Client: The target is the (S)-ureidoglycine aminohydrolase cupin domain-containing protein: MIMKIIKKNQVEKVKNSHTCMVMEYPLRDTEINGAIAEILGRYPHEGWIMNMICKELVYVLSGKVDLAVLGKKVKLEEGDEAIIMPKEKFYWEGRCKLFIACTPAWCSSQYKEEV

The starting minibinder is: NEMTEEEKAATEALRREVRRLLRRLIRKSEAEGLKGQARMARRQLRQSARQNKAELKPAQQGAEILLAQ

A model of the two together, with the target as the first chain:
Amino acid sequence: MIMKIIKKNQVEKVKNSHTCMVMEYPLRDTEINGAIAEILGRYPHEGWIMNMICKELVYVLSGKVDLAVLGKKVKLEEGDEAIIMPKEKFYWEGRCKLFIACTPAWCSSQYKEEV
Amino acid sequence: NEMTEEEKAATEALRREVRRLLRRLIRKSEAEGLKGQARMARRQLRQSARQNKAELKPAQQGAEILLAQ
């Protein structure tokens, strides 16, 4: 079987910051991976983050959040979807739960911060 | 086919190089006050101990890109 499965009891919980908890699904595929993120304030706490390699597809599972990208701020709510392109600086601000998929698969060594 | 001894050695050499790059990235990120970036690099360093070649190559690429900044 070539299908890859991670059940919810196998997720890896990662605290990115006080305002961002992530449930990572270690599917170990190199071309795509997903996660659930919970935002409870501003993430990152200050400054900006970007993915140097990955596109990040985001769907709002619940709640409301502002997404700021390259000086443009948009309000997203449950059911909304966005793609953040590689090298776009962004931050989140709000209270929400997000489904996130990255292609290629996200790895933390391509994750850049600017303050 | 299982990995040959040569393939195992190449993977381990890649792992050593990736871990070296990540330690440099951690130091650079800390010196620049990028605490979140440093935390993420440390996380990748921990994961690299158990990653296969397919996982190590993107980790290498990411670290090289950030170190070139």
């Amino acid at each position: 079987m070539i299908m890859k499965i991670i059940k919810k009891n196998q997720v890896e919980k990662v605290k990115n910051s006080h305002t961002c908890m992530v449930m990572e699904y270690p599917l170990r595929d190199t071309e795509i991976n997903g996660a659930i993120a919970e935002i409870l304030g501003r993430y990152p706490h200050e400054g900006w983050i970007m993915n140097m390699i990955c596109k990040e597809l985001v769907y709002v599972l619940s709640g409301k959040v502002d997404l700021a990208v390259l000086g443009k701020k948009v309000k997203l709510e449950e059911g909304d979807e966005a793609i953040i392109m590689p090298k776009e600086k962004f931050y989140w601000e709000g209270r929400c739960k997000l489904f996130i998929a990255c292609t290629p698969a996200w790895c933390s060594s391509q994750y850049k911060e600017e303050v | 086919n299982e990995m040959t001894e040569e393939e195992k050695a190449a993977t381990e050499a890649l792992r050593r190089e990736v871990r070296r790059l990540l330690r440099r990235l951690i130091r650079k990120s800390e010196a620049e006050g990028l605490k979140g970036q440093a935390r993420m690099a440390r996380r990748q360093l921990r994961q690299s101990a158990r990653q296969n070649k397919a996982e190590l190559k993107p980790a290498q690429q990411g670290a090289e890109i950030l170190l070139a900044q």

Consultant: All structures and outcomes here are computed predictions, with no experimental check.

Client: In the first round, characterise the effect of changing the binder's Q to I at position 44, L to M at 66 and Q to E at 69.

Consultant: Unfavourable: predicted binding suffers greatly, so the starting design remains the baseline. Binder Q44 hydrogen-bonds to target S108, L66 rests against target M52, Q110 and K112, and Q69 also meets K112. The variant has no reliable placement. Isoleucine cannot make side-chain hydrogen bonds, which may matter, but any of the substitutions could contribute.

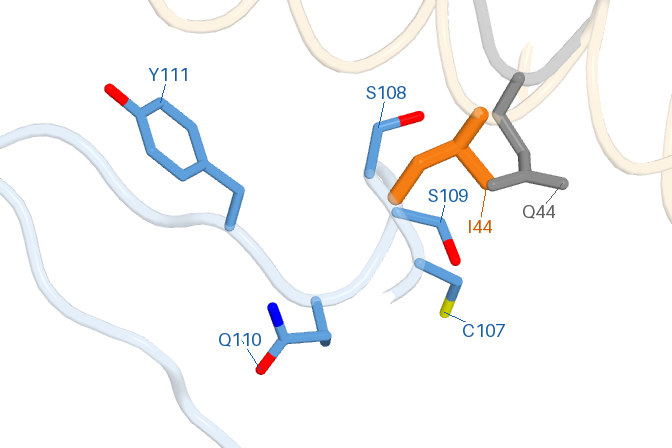
Q to I at position 44, overlaid on the baseline pose near target S108 and S109, with the old side chain gray, the new orange and target residues blue. These views use one predicted model apiece and draw its polar contacts as dashes; the discussion ignores those that don't recur across predictions.

Client: Do R to L at position 43, N to S at 52 and I to Q at 65 strengthen the binder's hold?

Consultant: No, predicted binding gets much weaker, and the baseline stays. Binder R43 forms a salt bridge with target E24, I65 lies against target M52 and I53, and N52 only grazes target R28. No dependable pose emerges, plausibly because leucine removes a paired charge while glutamine puts a polar group on a greasy patch.

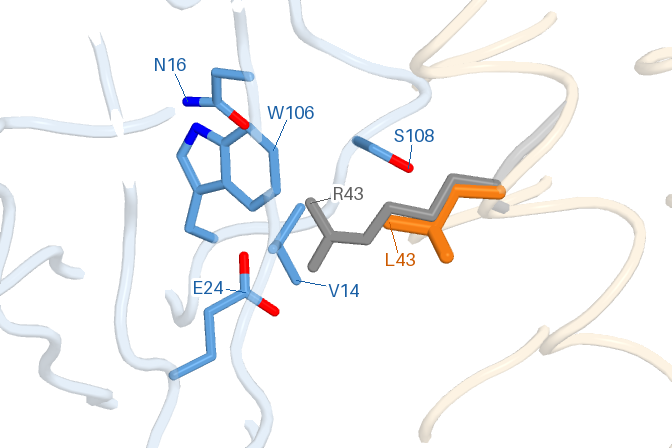
R to L at position 43, overlaid on the baseline pose near target V14 and E24.

Client: Comment on whether A to E at position 9, P to Q at 58 and Q to K at 61 favour binding.

Consultant: They favour predicted binding, and all three enter the baseline. Binder P58 only brushes target C107 and S109, whereas Q58 leans on target T30 and hydrogen-bonds to the backbone of T30 and A105. Proline has no hydrogen-bond donor, so glutamine's amide is a likely, though not isolated, source of the gain. Binder position 61 meets target I53 either way, and position 9 makes no lasting contact.

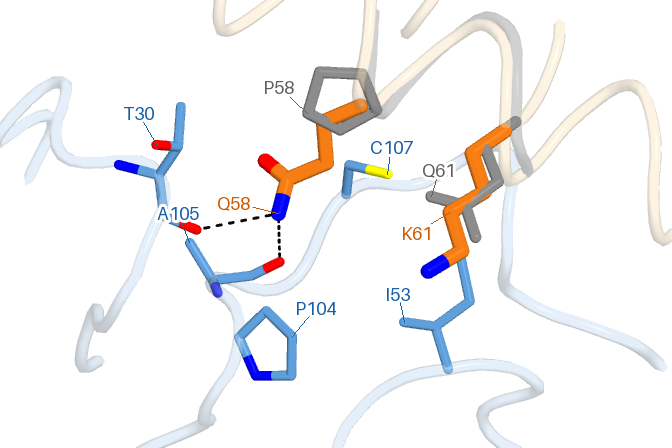
P to Q at position 58 and Q to K at 61, beside target T30, I53 and A105.

Client: Assess whether K to E at position 8, K to E at 35 and Q to S at 44 damage binding.

Consultant: They don't; predicted binding improves, and all are kept. Binder S44 gives up glutamine's side-chain hydrogen bonds to target S108, bonds to it through its own backbone, and still touches target S109. Binder position 35 loses a backbone hydrogen bond to target E113, position 8 stays out of steady contact, and Q58 picks up target C107. These contacts don't clearly explain the gain.

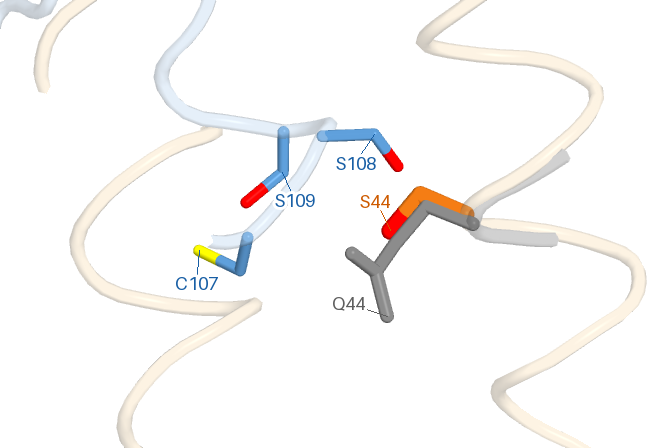
Q to S at position 44, beside target C107, S108 and S109.

Client: Are M to V at position 40 and I to K at 65 expected to enhance or reduce affinity?

Consultant: They are expected to reduce it sharply, so neither is kept. Binder M40 nestles among target N16, W106, S108 and Y111, and I65 covers target M52 and I53. The variant cannot be placed reliably. Valine may be too short for the aromatic patch, and lysine brings charge to a nonpolar one.

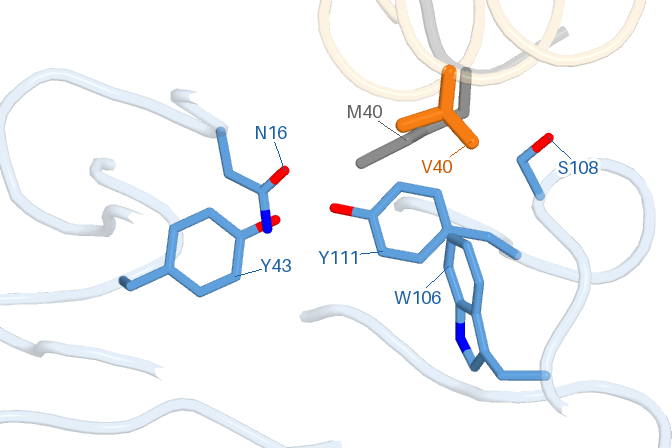
M to V at position 40, beside target N16, W106 and Y111.

Client: What happens if we go with E to K at position 35, E to T at 55 and G to Q at 62?

Consultant: Predicted binding gets far weaker, the pose is uncertain, and the baseline holds. Threonine cannot reproduce binder E55's salt bridge with target R28. Binder G62 sits just beside target I53, S109 and Q110, where glutamine may not fit. Lysine at 35 is a less likely culprit, since earlier baselines carry it.

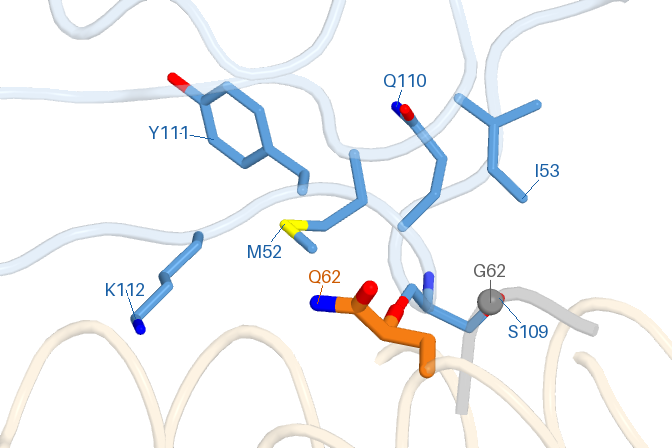
G to Q at position 62, beside target I53, S109 and Q110.

Client: Characterise the effect of Q to M at position 37, R to Y at 39 and E to W at 55.

Consultant: Very unfavourable: modelled binding suffers, and all are dropped. The side chains of binder Q37 and R39 hydrogen-bond to the target backbone at E113 and N16 respectively, while E55 pairs with target R28. No convincing pose remains, perhaps because several polar anchors give way to more hydrophobic groups at once.

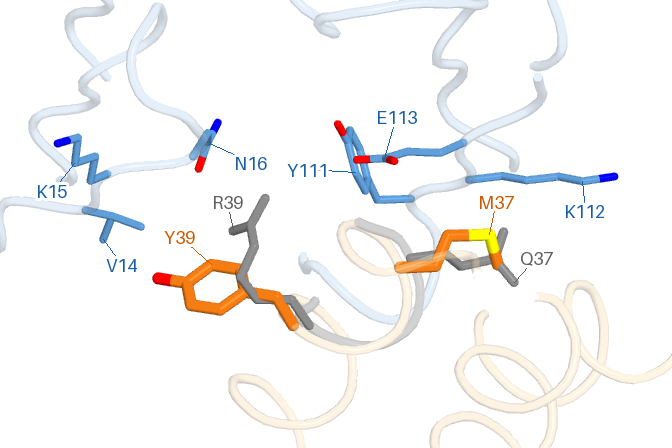
Q to M at position 37 and R to Y at 39, beside target N16 and E113.

Client: Do Q to E at position 47 and L to N at 66 strengthen the hold?

Consultant: Yes, they strengthen predicted binding, and both join the baseline. Binder L66 packs against target M52, Q110 and K112; N66 keeps the K112 contact and hydrogen-bonds to the target backbone at S109 and Y111. A small amide seems to suit those backbone groups, though it arrives together with E47, which skims target S108 as glutamine does. Elsewhere, binder Q69 reaches target M52, binder K28 nears the like-charged target K112, and binder R43, E55 and Q58 lose some packing.

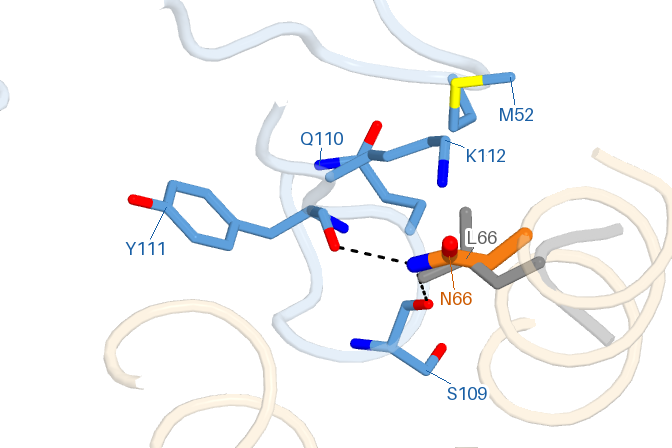
L to N at position 66, beside target S109, Y111 and K112.

Client: Comment on whether L to M at position 25, G to Q at 36 and N to S at 52 favour binding.

Consultant: They strongly disfavour predicted binding, and the baseline stands. Binder G36 bonds through its backbone to target E113, while L25 and N52 merely graze target S109 and R28 respectively. The variant has no trustworthy pose, and the contacts don't say why, since glutamine could in principle make the same backbone bond.

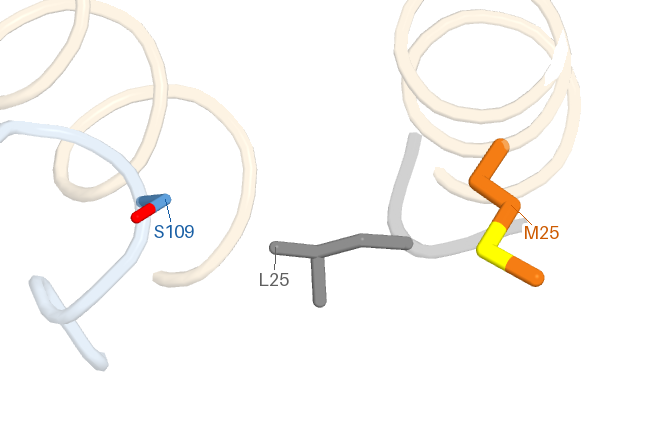
L to M at position 25, overlaid on the baseline pose near target S109.

Client: Assess whether N to F at position 52 and E to K at 55 damage binding.

Consultant: They do; predicted binding suffers badly, and neither is kept. Binder N52 hardly meets target R28, but E55 forms a salt bridge with it. The new pose is unresolved. Lysine would turn attraction into repulsion, a plausible cause, although the bulky phenylalanine may contribute.

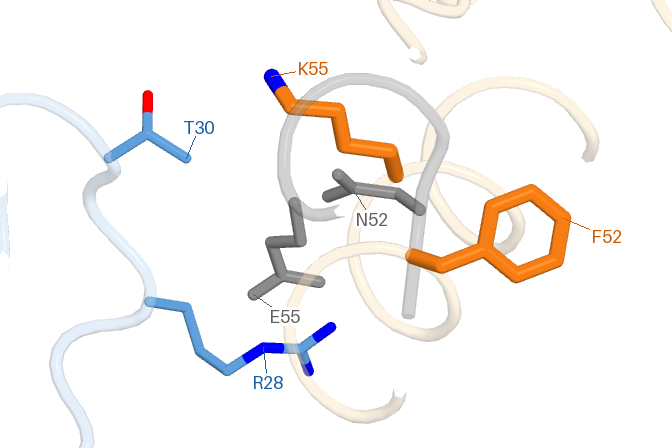
E to K at position 55 and N to F at 52, overlaid on the baseline pose near target R28 and T30.

Client: Are L to H at position 34, Q to Y at 37 and M to L at 40 expected to enhance or reduce affinity?

Consultant: They are expected to reduce it greatly, leaving the baseline unchanged. Binder L34 rests on target E113 and V115, Q37 hydrogen-bonds with E113, and M40 fits against target W106, S108 and Y111. Without a reliable pose, I can only infer that histidine's polarity, tyrosine's bulk or leucine's branching disturbs that fit.

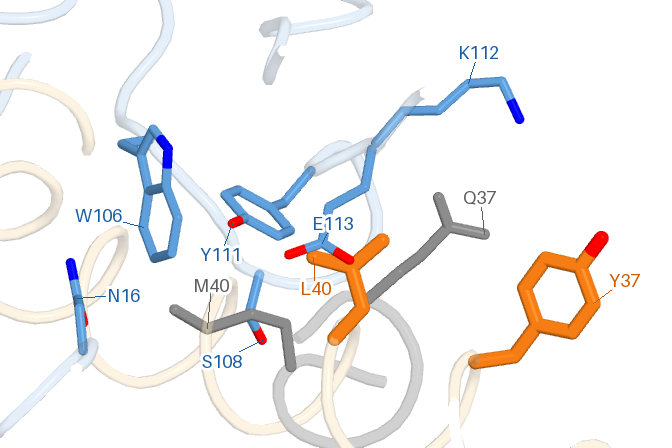
Q to Y at position 37 and M to L at 40, overlaid on the baseline pose near target W106, Y111 and E113.

Client: What happens with R to V at position 39, M to F at 40 and I to V at 65?

Consultant: Predicted binding gets weaker, so the baseline stays. Binder F40 retains methionine's contacts with target W106, S108 and Y111, V65 still meets target M52 and I53, and N66 gains a hydrogen bond to target K112. However, V39 loses arginine's bond to the backbone of target N16. That loss may explain the decline, as might a poorer fit at 40 or 65.

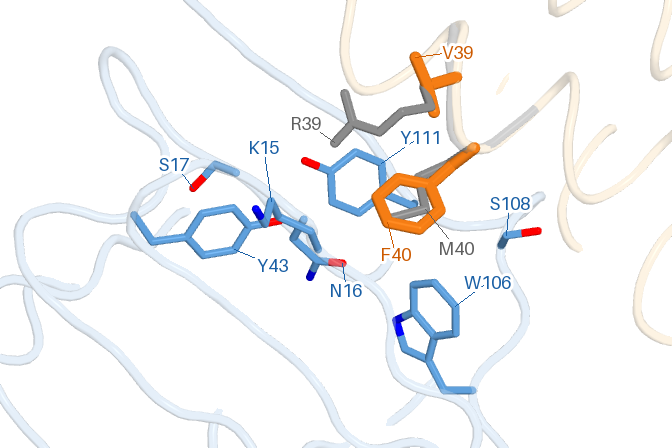
M to F at position 40 and R to V at 39, beside target N16, W106 and Y111.

Client: Characterise the effect of L to R at position 22, I to W at 65 and Q to N at 69.

Consultant: Unfavourable: computed binding suffers severely, and nothing from this round is kept. Binder L22 brushes target S109, I65 covers target M52 and I53, and Q69 touches target M52 and K112. The variant's placement is uncertain. Tryptophan may be too large for a patch that accommodates isoleucine and valine, but its effect isn't isolated.

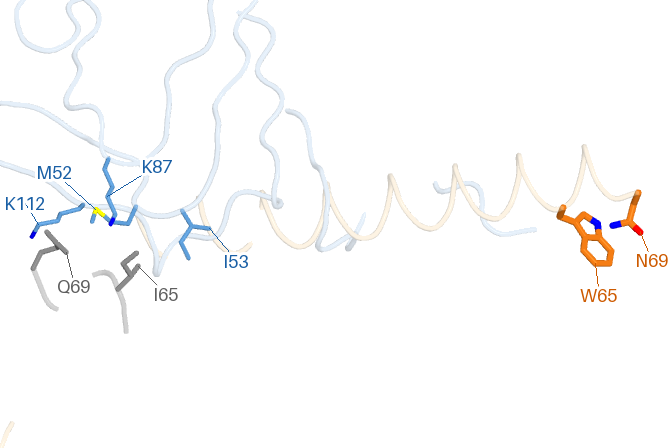
I to W at position 65 and Q to N at 69, overlaid on the baseline pose near target M52, I53 and K112.

Client: Do E to M at position 35, R to I at 43 and G to L at 62 strengthen the hold?

Consultant: No, predicted binding gets far weaker, with no clear pose, and the baseline remains. Binder E35 scarcely touches target E113, so the likelier causes are losing R43's salt bridge to target E24 and crowding target I53, S109 and Q110 with leucine. Both readings agree with earlier rounds.

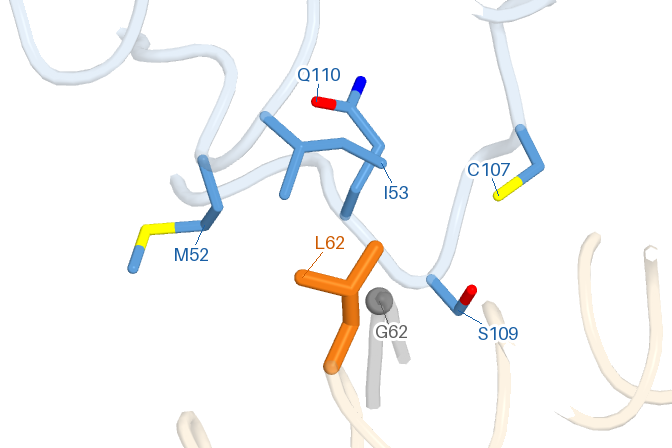
G to L at position 62, beside target I53, S109 and Q110.

Client: Comment on whether K to R at position 28, Q to S at 58 and K to Q at 61 favour binding.

Consultant: They heavily disfavour predicted binding and are dropped. Binder position 28, near target K112 in the baseline, stays positive, and glutamine at 61 already meets target I53 in the starting design. No dependable pose emerges, but suspicion falls on serine, probably too short for Q58's bonds to the target backbone at T30 and A105.

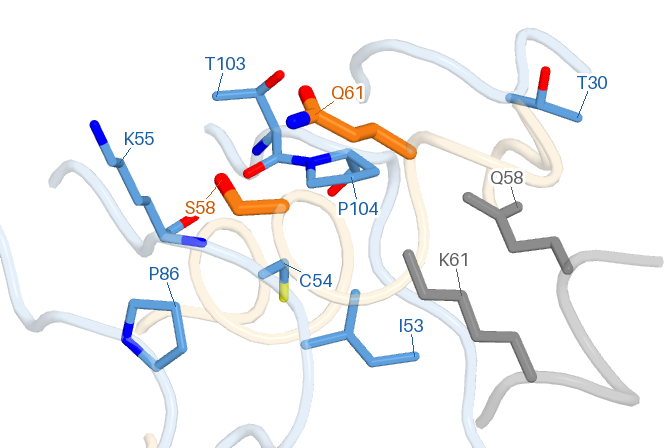
Q to S at position 58 and K to Q at 61, overlaid on the baseline pose near target T30 and I53.

Client: Assess whether G to R at position 36, N to D at 52 and N to L at 66 damage binding.

Consultant: They do; predicted binding suffers, and the baseline stays. Binder R36 keeps the backbone bond to target E113 and adds packing against target P44, Y111 and E113, so a side chain can fit there. Binder D52 still just grazes target R28. L66 regains its earlier packing but forfeits asparagine's bonds to target S109 and Y111, which may outweigh the gains.

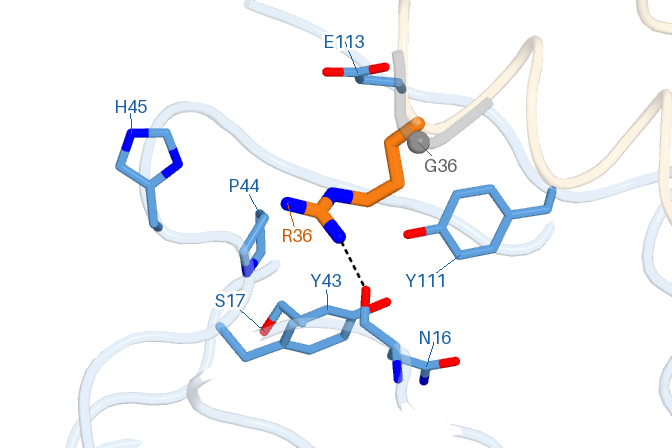
G to R at position 36, beside target P44, Y111 and E113.

Client: Which design is best overall?

Consultant: The baseline from round eight, predicted to bind far better than the start, with a confidently modelled interface: NEMTEEEEEATEALRREVRRLLRRLIRKSEAEGLEGQARMARRSLRESARQNKAELKQAQKGAEINLAQ

It carries E8, E9, E35, S44, E47, Q58, K61 and N66.

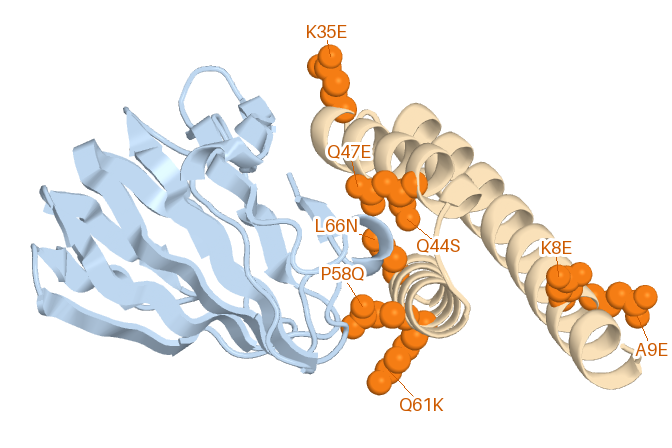
The final complex, with the target pale blue, the binder pale orange and side chains that differ from the start as orange spheres.

Client: What does this target want from a binder?

Consultant: Substitutions always come in groups here, so each preference is an inference. On the binder's second helix, the predictions favour methionine at 40 against target W106 and Y111, glutamine at 37 and arginine at 39 for the target backbone at E113 and N16, arginine at 43 for target E24, and a small polar residue at 44 beside target S108.

On the third helix, they favour glutamate at 55 for target R28 and a medium-sized hydrophobe, preferably isoleucine, at 65 over target M52 and I53. They also favour amides that reach the target's backbone: glutamine at 58 for T30 and A105, and asparagine at 66 for S109 and Y111.

They disfavour breaking either salt bridge, replacing glycine 62 with something bulky, shortening 58, using branched aliphatic residues at 40, or putting polar or oversized side chains at 65.